Researcher: The target is PTS sugar transporter subunit IIA from Shewanella, possibly a single domain of it.

Target sequence: MIIEFSQGKLVVTPFEIQCRLNVSKVVLTAMVDDIKCIAERLLIIADAGAVRWSIQLDNNQQFYETIEVLGIAPE

Starting nanobody, numbered sequentially along the chain: QVQLVETGGGLVQPGGSLRLSCAASGFTFRDNIFGWARQVPGKGLEWVSYILTSGTTGYQDSVKGRFTISRDNAKSTVYLQMNSLKPEDTAVYYCATKPGGYESYSPTISWGQGTQVTVSS

Modeller: Every structure and binding change here is a computational prediction, not an observation.

Researcher: Assess whether S104R+Y105P, in the binder's CDR3, damages binding.

Modeller: It doesn't; predicted binding improves, and this mutant becomes the parent sequence. Binder Ser104 only grazes target Gly71 and Ala73, while Tyr105, Arg104 and Pro105 make no lasting contact. Elsewhere, binder Lys98 gains target Val32 and binder Ile109 gains target Met31, though binder Trp47 loses its hydrogen bond to target Glu16. Proline may stiffen the loop helpfully, but neither swap can be credited alone.

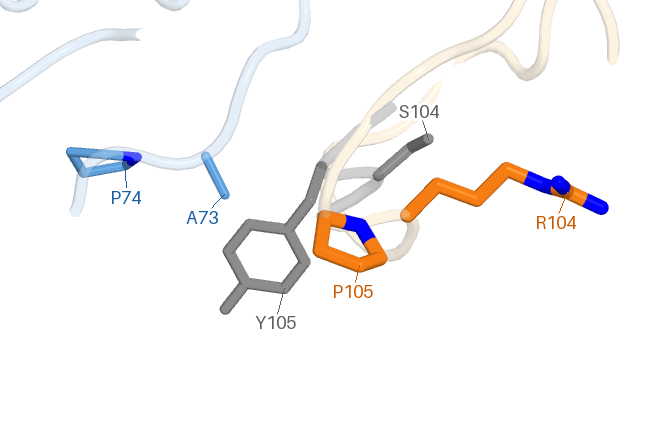
S104R+Y105P near target Ala73 and Pro74, with old side chains gray, new ones orange and target residues blue. Only one of the repeated predictions is pictured each time, with dashes for its possible hydrogen bonds; the text goes by what most predictions agree on, which may be fewer bonds.

Researcher: Predict which way S106R+P107A, further along CDR3, shifts affinity.

Modeller: Downward; affinity likely drops, so the parent sequence stays. Binder Ser106 has no stable contact, and arginine only skims target Asp33, Asp34 and Ile35. Binder Ala107 settles against target Val32, which proline merely brushes. Binder Pro105 gains target Glu75, but binder Ile109 loses target Met31. Those mixed changes don't single out a cause.

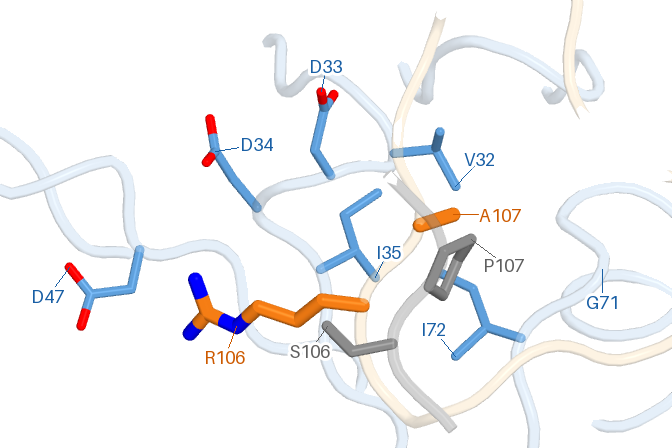
S106R+P107A with target Val32 to Ile35, Gly71 and Ile72.

Researcher: Could P107A alone give the binder a tighter hold?

Modeller: No, the predicted hold is looser, and the swap is set aside. Binder Pro107 lightly touches target Val32, Asp33, Gly71 and Ile72; alanine grazes only Asp33. Binder Ser106 moves onto target Val32 and Ile72, but binder Tyr50 and Lys98 both lose target Phe15, and Lys98 also loses Val32. Removing the ring may unsettle packing beyond the loop itself.

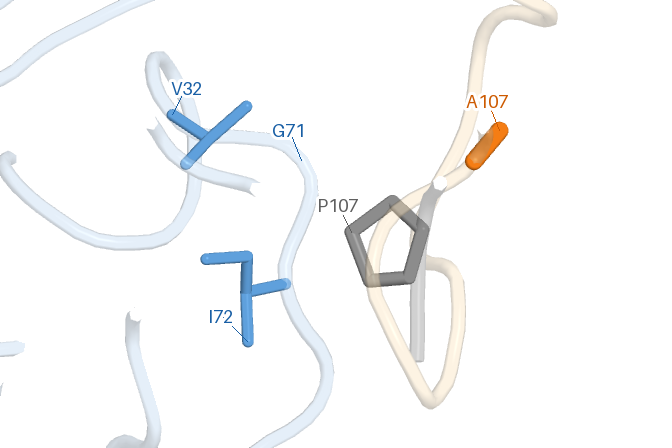
P107A with target Val32, Gly71 and Ile72.

Researcher: Rate L52E+P107A, which adds a CDR2 swap: helps, hurts, or neutral?

Modeller: It helps in the prediction, and both swaps enter the parent sequence. Binder Glu52 rests on target Pro14, as leucine does. Binder Ala107 now lies against target Val32, while binder Lys98 loses that contact. Since P107A alone fares worse, glutamate appears to make the difference in this background. Its carbon stem could cover the proline while its charge faces water, but the contacts don't establish that.

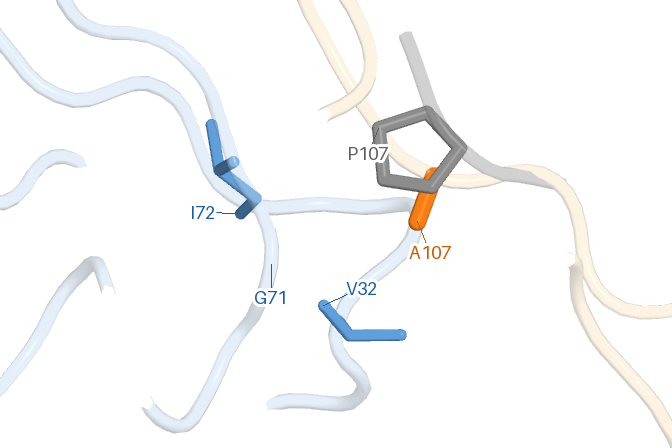
The P107A swap of L52E+P107A, with target Val32, Gly71 and Ile72.

Researcher: Does E52I damage binding?

Modeller: It does; predicted binding suffers badly, so glutamate stays. Binder Ile52 only brushes target Pro14, Glu68 and Val69. Binder Tyr50 leaves target Phe15 for Val69 and a hydrogen bond to the Met1 backbone. Binder Lys98 regains target Val32 but loses its hydrogen bond to the Pro14 backbone, and binder Ala107 loses Val32. Isoleucine branches close to the backbone, unlike leucine or glutamate, and may push the binder out of position.

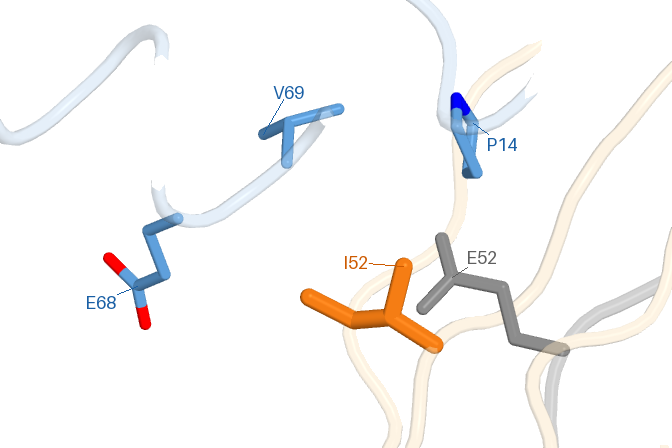
E52I with target Pro14, Glu68 and Val69.

Researcher: Which way does Y50V+G101I, in CDR2 and CDR3, move affinity?

Modeller: Sharply downward, by prediction, and neither swap is kept. Binder Tyr50 spans target Thr13, Pro14 and Phe15; valine no longer reaches Thr13, and binder Glu52 loses Pro14. Binder Ile101 meets target Val69, where glycine only grazes Gly71. Either losing the broad aromatic ring or crowding a glycine position could be responsible.

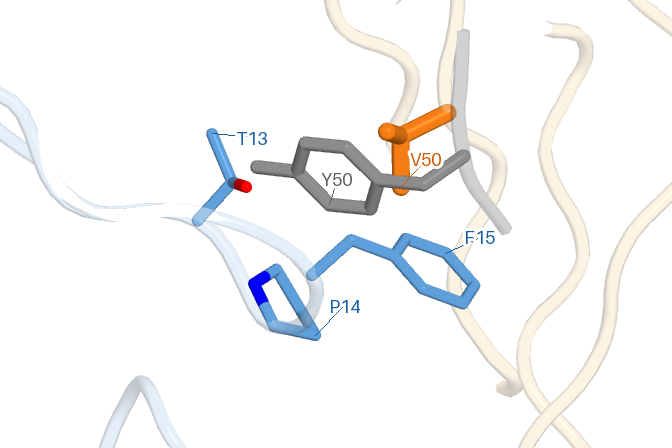
The Y50V swap of Y50V+G101I, with target Thr13, Pro14 and Phe15.

Researcher: Could I33L+Y50A, in CDR1 and CDR2, tighten the hold?

Modeller: No, the computed hold is far looser, and the parent sequence stands. Binder Ile33 and Tyr50 both lie against target Pro14 and Phe15, with tyrosine also covering Thr13. The mutant has no reliable placement, so I can't describe new contacts. Reshaping one side chain and truncating the other probably dismantles the nonpolar surface around those target rings.

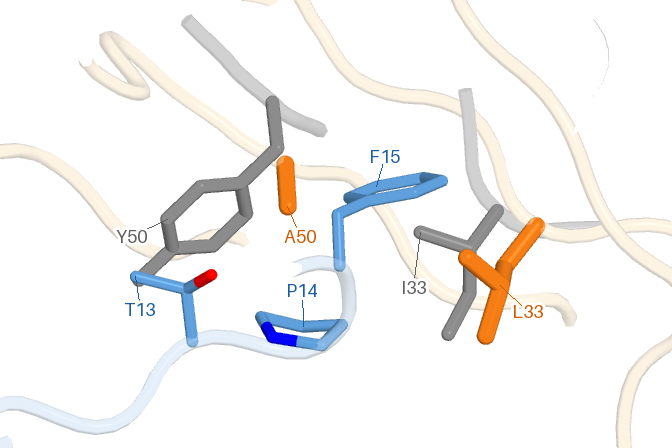
I33L+Y50A with target Thr13, Pro14 and Phe15.

Researcher: How do you rate R104M+A107R in CDR3?

Modeller: It is predicted to hurt severely and is dropped. Binder Met104 lies along target Ala73, Pro74 and Glu75, whereas arginine just grazes Ala73. Binder Arg107, however, gives up alanine's packing on target Val32 and only skims Asp33. A long, charged side chain may fit poorly beside that valine, though this pair doesn't isolate it.

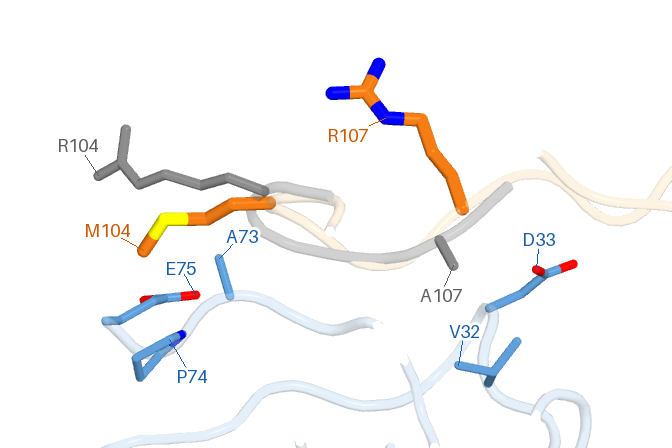
R104M+A107R with target Val32, Asp33, Ala73, Pro74 and Glu75.

Researcher: Assess whether F34I+Y102F, in CDR1 and CDR3, harms binding.

Modeller: It does; modelled binding suffers, and neither swap carries forward. Binder position 34 hardly reaches target Phe15 with either side chain. Binder Phe102 keeps tyrosine's contacts with target Ile67, Glu68, Ile72 and Ala73 and adds Gly71, while binder Arg104 gains Ala73. These contacts don't explain the decline. Phe34 might support the nanobody's own fold, or the tyrosine hydroxyl might matter.

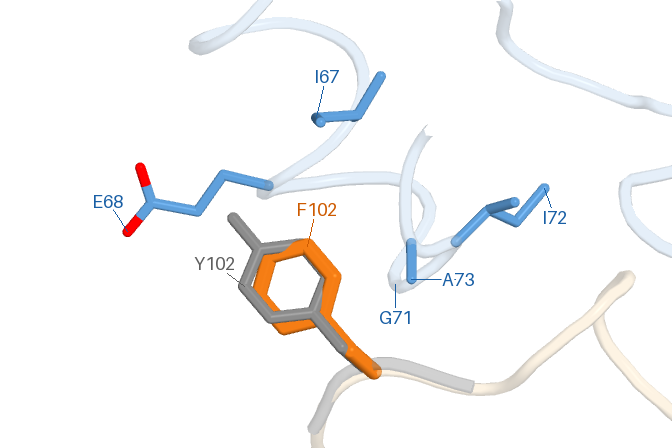
The Y102F swap of F34I+Y102F, with target Ile67, Glu68, Gly71, Ile72 and Ala73.

Researcher: Predict the direction for S106R by itself.

Modeller: Upward; affinity likely rises, and Arg106 joins the parent sequence. Binder Ser106 sits against target Asp33, whereas arginine reaches target Lys36. Both are positive, so the benefit may come from their long carbon stems touching, or from acidic target residues nearby, though no salt bridge is evident. The earlier mutant containing S106R has Leu52 and a different baseline, so the two outcomes needn't conflict.

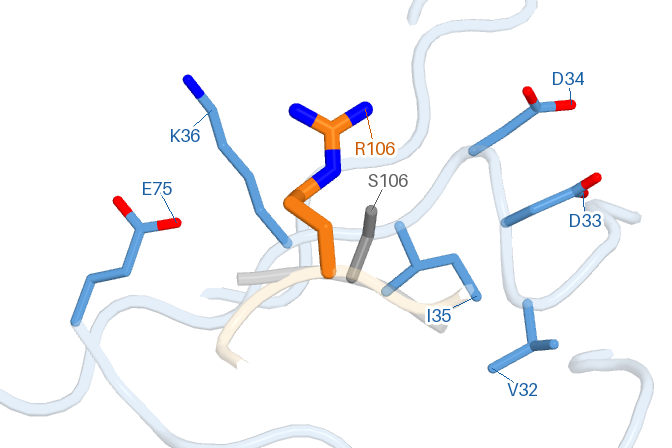
S106R with target Val32 to Lys36 and Glu75.

Researcher: Could A107D, next door, give a tighter hold?

Modeller: No, a much looser one is predicted, so alanine stays. Binder Asp107 loses the packing on target Val32 and merely brushes Asp33, and binder framework residue Leu45 loses target Met31. Repulsion between the aspartates is plausible. But the Arg107 mutant also loses Val32, suggesting that this spot prefers a compact, nonpolar residue to either charge.

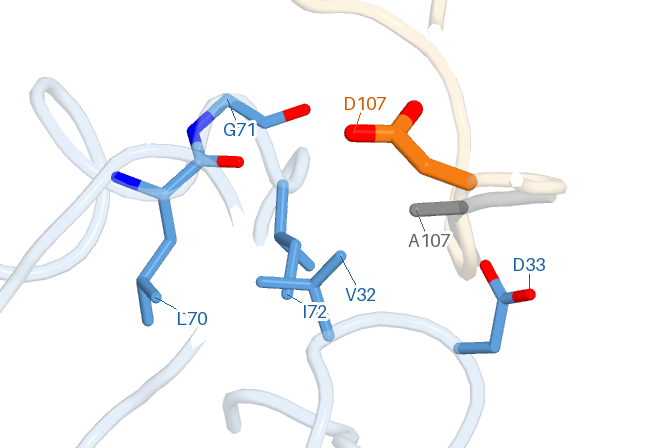
A107D with target Val32, Asp33, Leu70, Gly71 and Ile72.

Researcher: R106G: helps, hurts, or neutral?

Modeller: It hurts predicted binding, and arginine is retained. Binder Gly106 cannot reach target Lys36 and only grazes Ile35. Binder Ile109 gains a backbone hydrogen bond to target Asp33, apparently too little to compensate. With serine also less favorable, reach seems useful here, and glycine may loosen the loop as well.

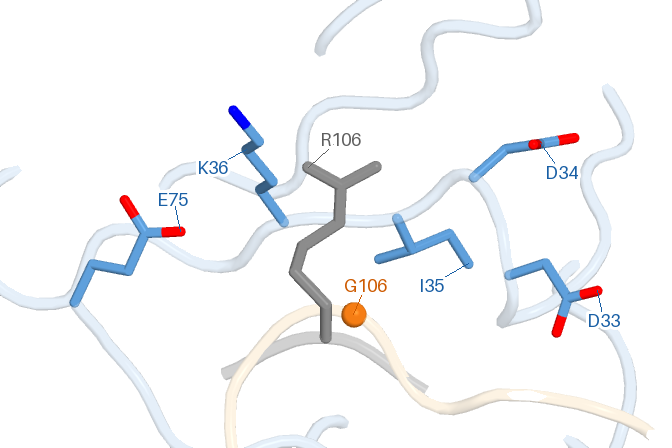
R106G with target Asp33 to Lys36 and Glu75.

Researcher: Is G35I+K98A, in CDR1 and CDR3, damaging?

Modeller: Yes; predicted binding suffers greatly, and both swaps are discarded. Binder Lys98 hydrogen-bonds to the backbone of target Pro14 and Leu70 and lies against Pro14 and Phe15, while binder Gly35 just touches Phe15. The mutant has no dependable binding position. Alanine cannot supply lysine's hydrogen bonds, and isoleucine may crowd the target's phenylalanine; either could account for the loss.

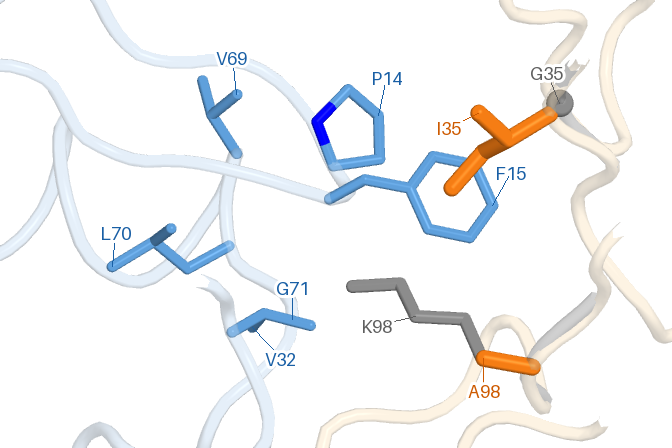
G35I+K98A laid onto the parent sequence's pose, with target Pro14, Phe15, Val32 and Val69 to Gly71.

Researcher: Where does E52M+K98F send affinity?

Modeller: Steeply downward in the prediction, leaving the parent sequence unchanged. Binder Glu52 and Lys98 both contact target Pro14, but with methionine and phenylalanine the complex is too uncertain to read. Phenylalanine offers nonpolar bulk without an amino group to bond to backbone oxygens. That fits an anchoring role for lysine, although both mutants lacking it carry another swap.

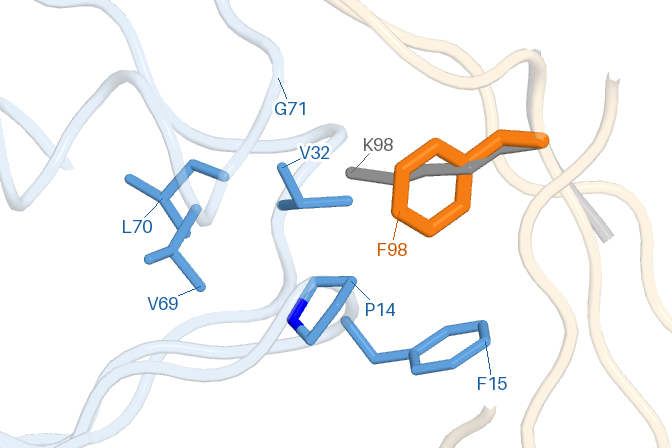
The K98F swap of E52M+K98F, with target Pro14, Phe15, Val32 and Val69 to Gly71.

Researcher: Might G35I+I109V, in CDR1 and CDR3, strengthen the hold?

Modeller: No, the expected hold is far weaker, and neither is adopted. Binder Ile109 nestles against target Phe15, Val32 and Asp33, and binder Gly35 borders Phe15. Again no trustworthy arrangement emerges. Valine shortens a nonpolar contact, but G35I appears in another equally unplaceable mutant, which makes crowding at position 35 a reasonable suspect.

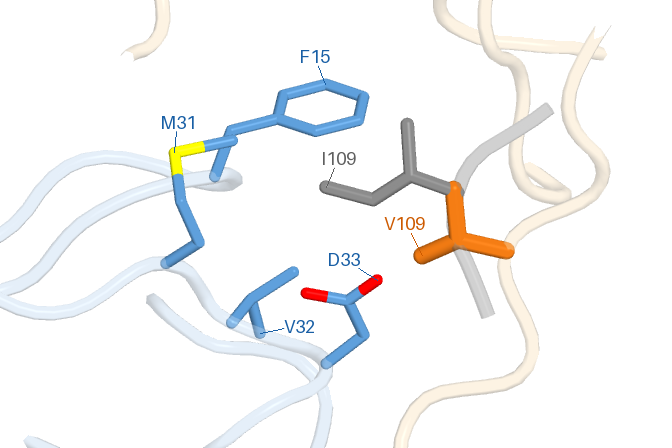
The I109V swap of G35I+I109V, with target Phe15, Met31, Val32 and Asp33.

Researcher: Rate P105T+I109T, both in CDR3.

Modeller: It hurts heavily, as modelled, and is not kept. Binder Thr105 loses proline's packing on target Glu75 and only skims Gly71 and Ala73. Binder Thr109 keeps target Phe15 and hydrogen-bonds to Asp33 through both backbone and side chain, but loses Val32. Binder Trp47 gains target Met31, while binder Glu52 and Ala107 lose target Pro14 and Val32 respectively. The new hydrogen bonds apparently cannot replace the lost packing or loop stiffness.

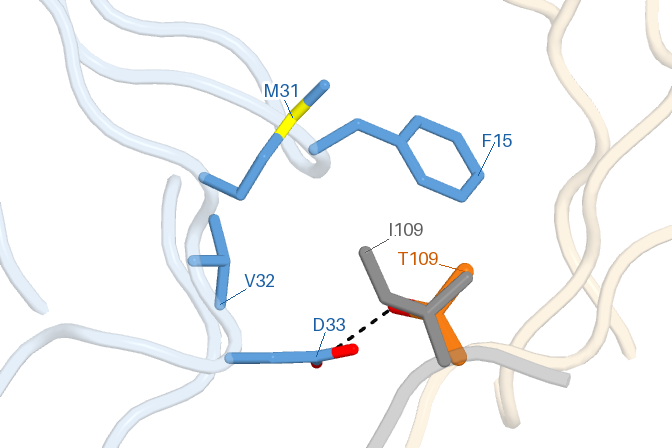
The I109T swap of P105T+I109T, with target Phe15, Met31, Val32 and Asp33.

Researcher: Assess whether T56S, in CDR2, damages binding.

Modeller: It doesn't; predicted binding is about the same, and the parent sequence keeps threonine. Neither residue makes a lasting contact with the target, so removing a methyl group probably changes little at the interface.

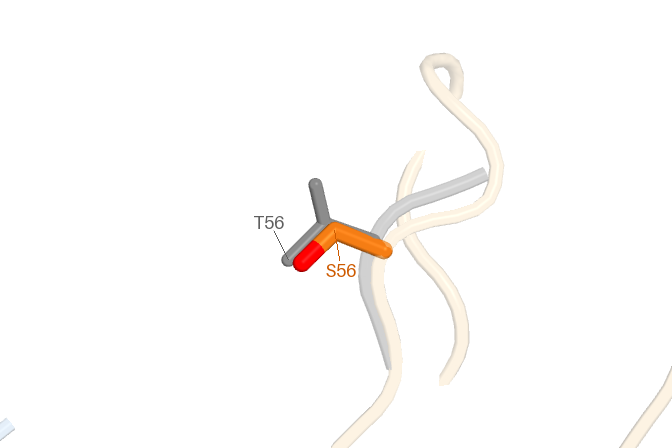
T56S, with no target residue close enough to be drawn.

Researcher: Predict how Y102F+R106G in CDR3 shifts affinity.

Modeller: Downward; affinity likely drops, so neither swap is taken. Binder Phe102 adds target Ile72 and Ala73 to tyrosine's contacts with Ile67, Glu68 and Gly71. Binder Gly106 loses target Lys36, only brushing Asp33 and Ile35. Binder Ile109 gains target Met31 and a backbone hydrogen bond to Asp33. R106G is already unfavorable alone, so phenylalanine doesn't rescue it, and its own effect remains unclear.

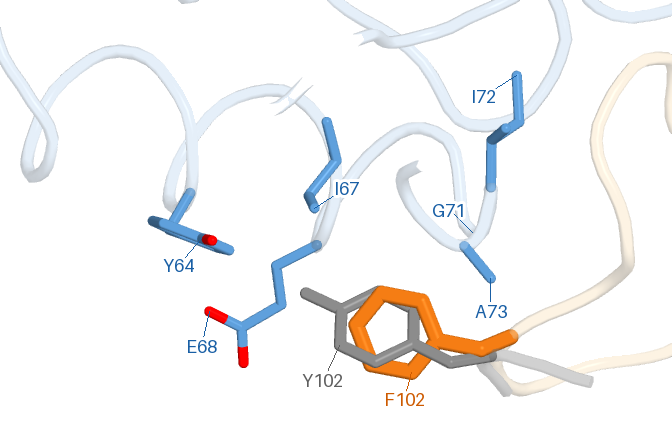
The Y102F swap of Y102F+R106G, with target Tyr64, Ile67, Glu68, Gly71, Ile72 and Ala73.

Researcher: Which design comes out best overall?

Modeller: The one carrying L52E+S104R+Y105P+S106R+P107A. It is predicted to bind far better than the starting nanobody, with moderate confidence in its interface.

Its sequence: QVQLVETGGGLVQPGGSLRLSCAASGFTFRDNIFGWARQVPGKGLEWVSYIETSGTTGYQDSVKGRFTISRDNAKSTVYLQMNSLKPEDTAVYYCATKPGGYERPRATISWGQGTQVTVSS

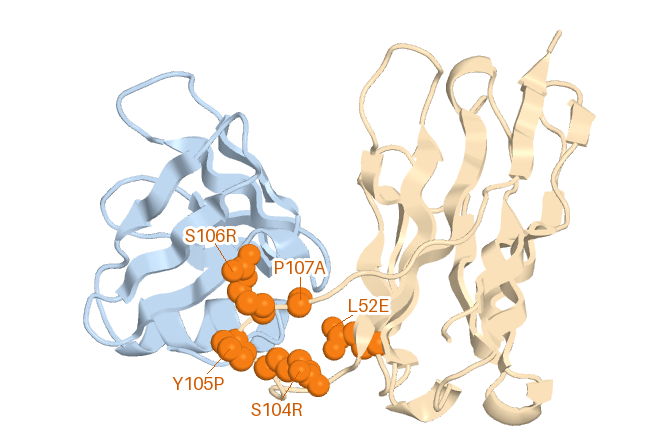
The final complex, with the target pale blue, the binder pale orange and side chains that differ from the start as orange spheres.

Researcher: What does this target want from a binder?

Modeller: The predictions favor close packing around target Pro14 and Phe15, supplied by binder Ile33, the aromatic Trp47 and Tyr50, and Ile109. Binder Lys98 adds a long side chain that hydrogen-bonds to the target backbone at Pro14 and Leu70. Beside Pro14, binder position 52 does best with glutamate.

Around that centre, binder Leu45 and Trp111 cover target Met31, and small Ala107 meets target Val32, though alanine pays off only in combination. Binder Tyr102 lays a ring against target Ile67, Glu68 and Gly71, Pro105 meets target Glu75, and the long Arg106 reaches target Lys36.

The predictions argue against isoleucine at binder position 52, glycine at 106 and aspartate at 107. Less certainly, because the swaps come in pairs, they discourage shrinking Tyr50 or Ile109, replacing Lys98, filling Gly35 or putting arginine at 107. Extra contacts at the rim do not appear to make up for disturbed packing around target Pro14, Phe15 and Val32.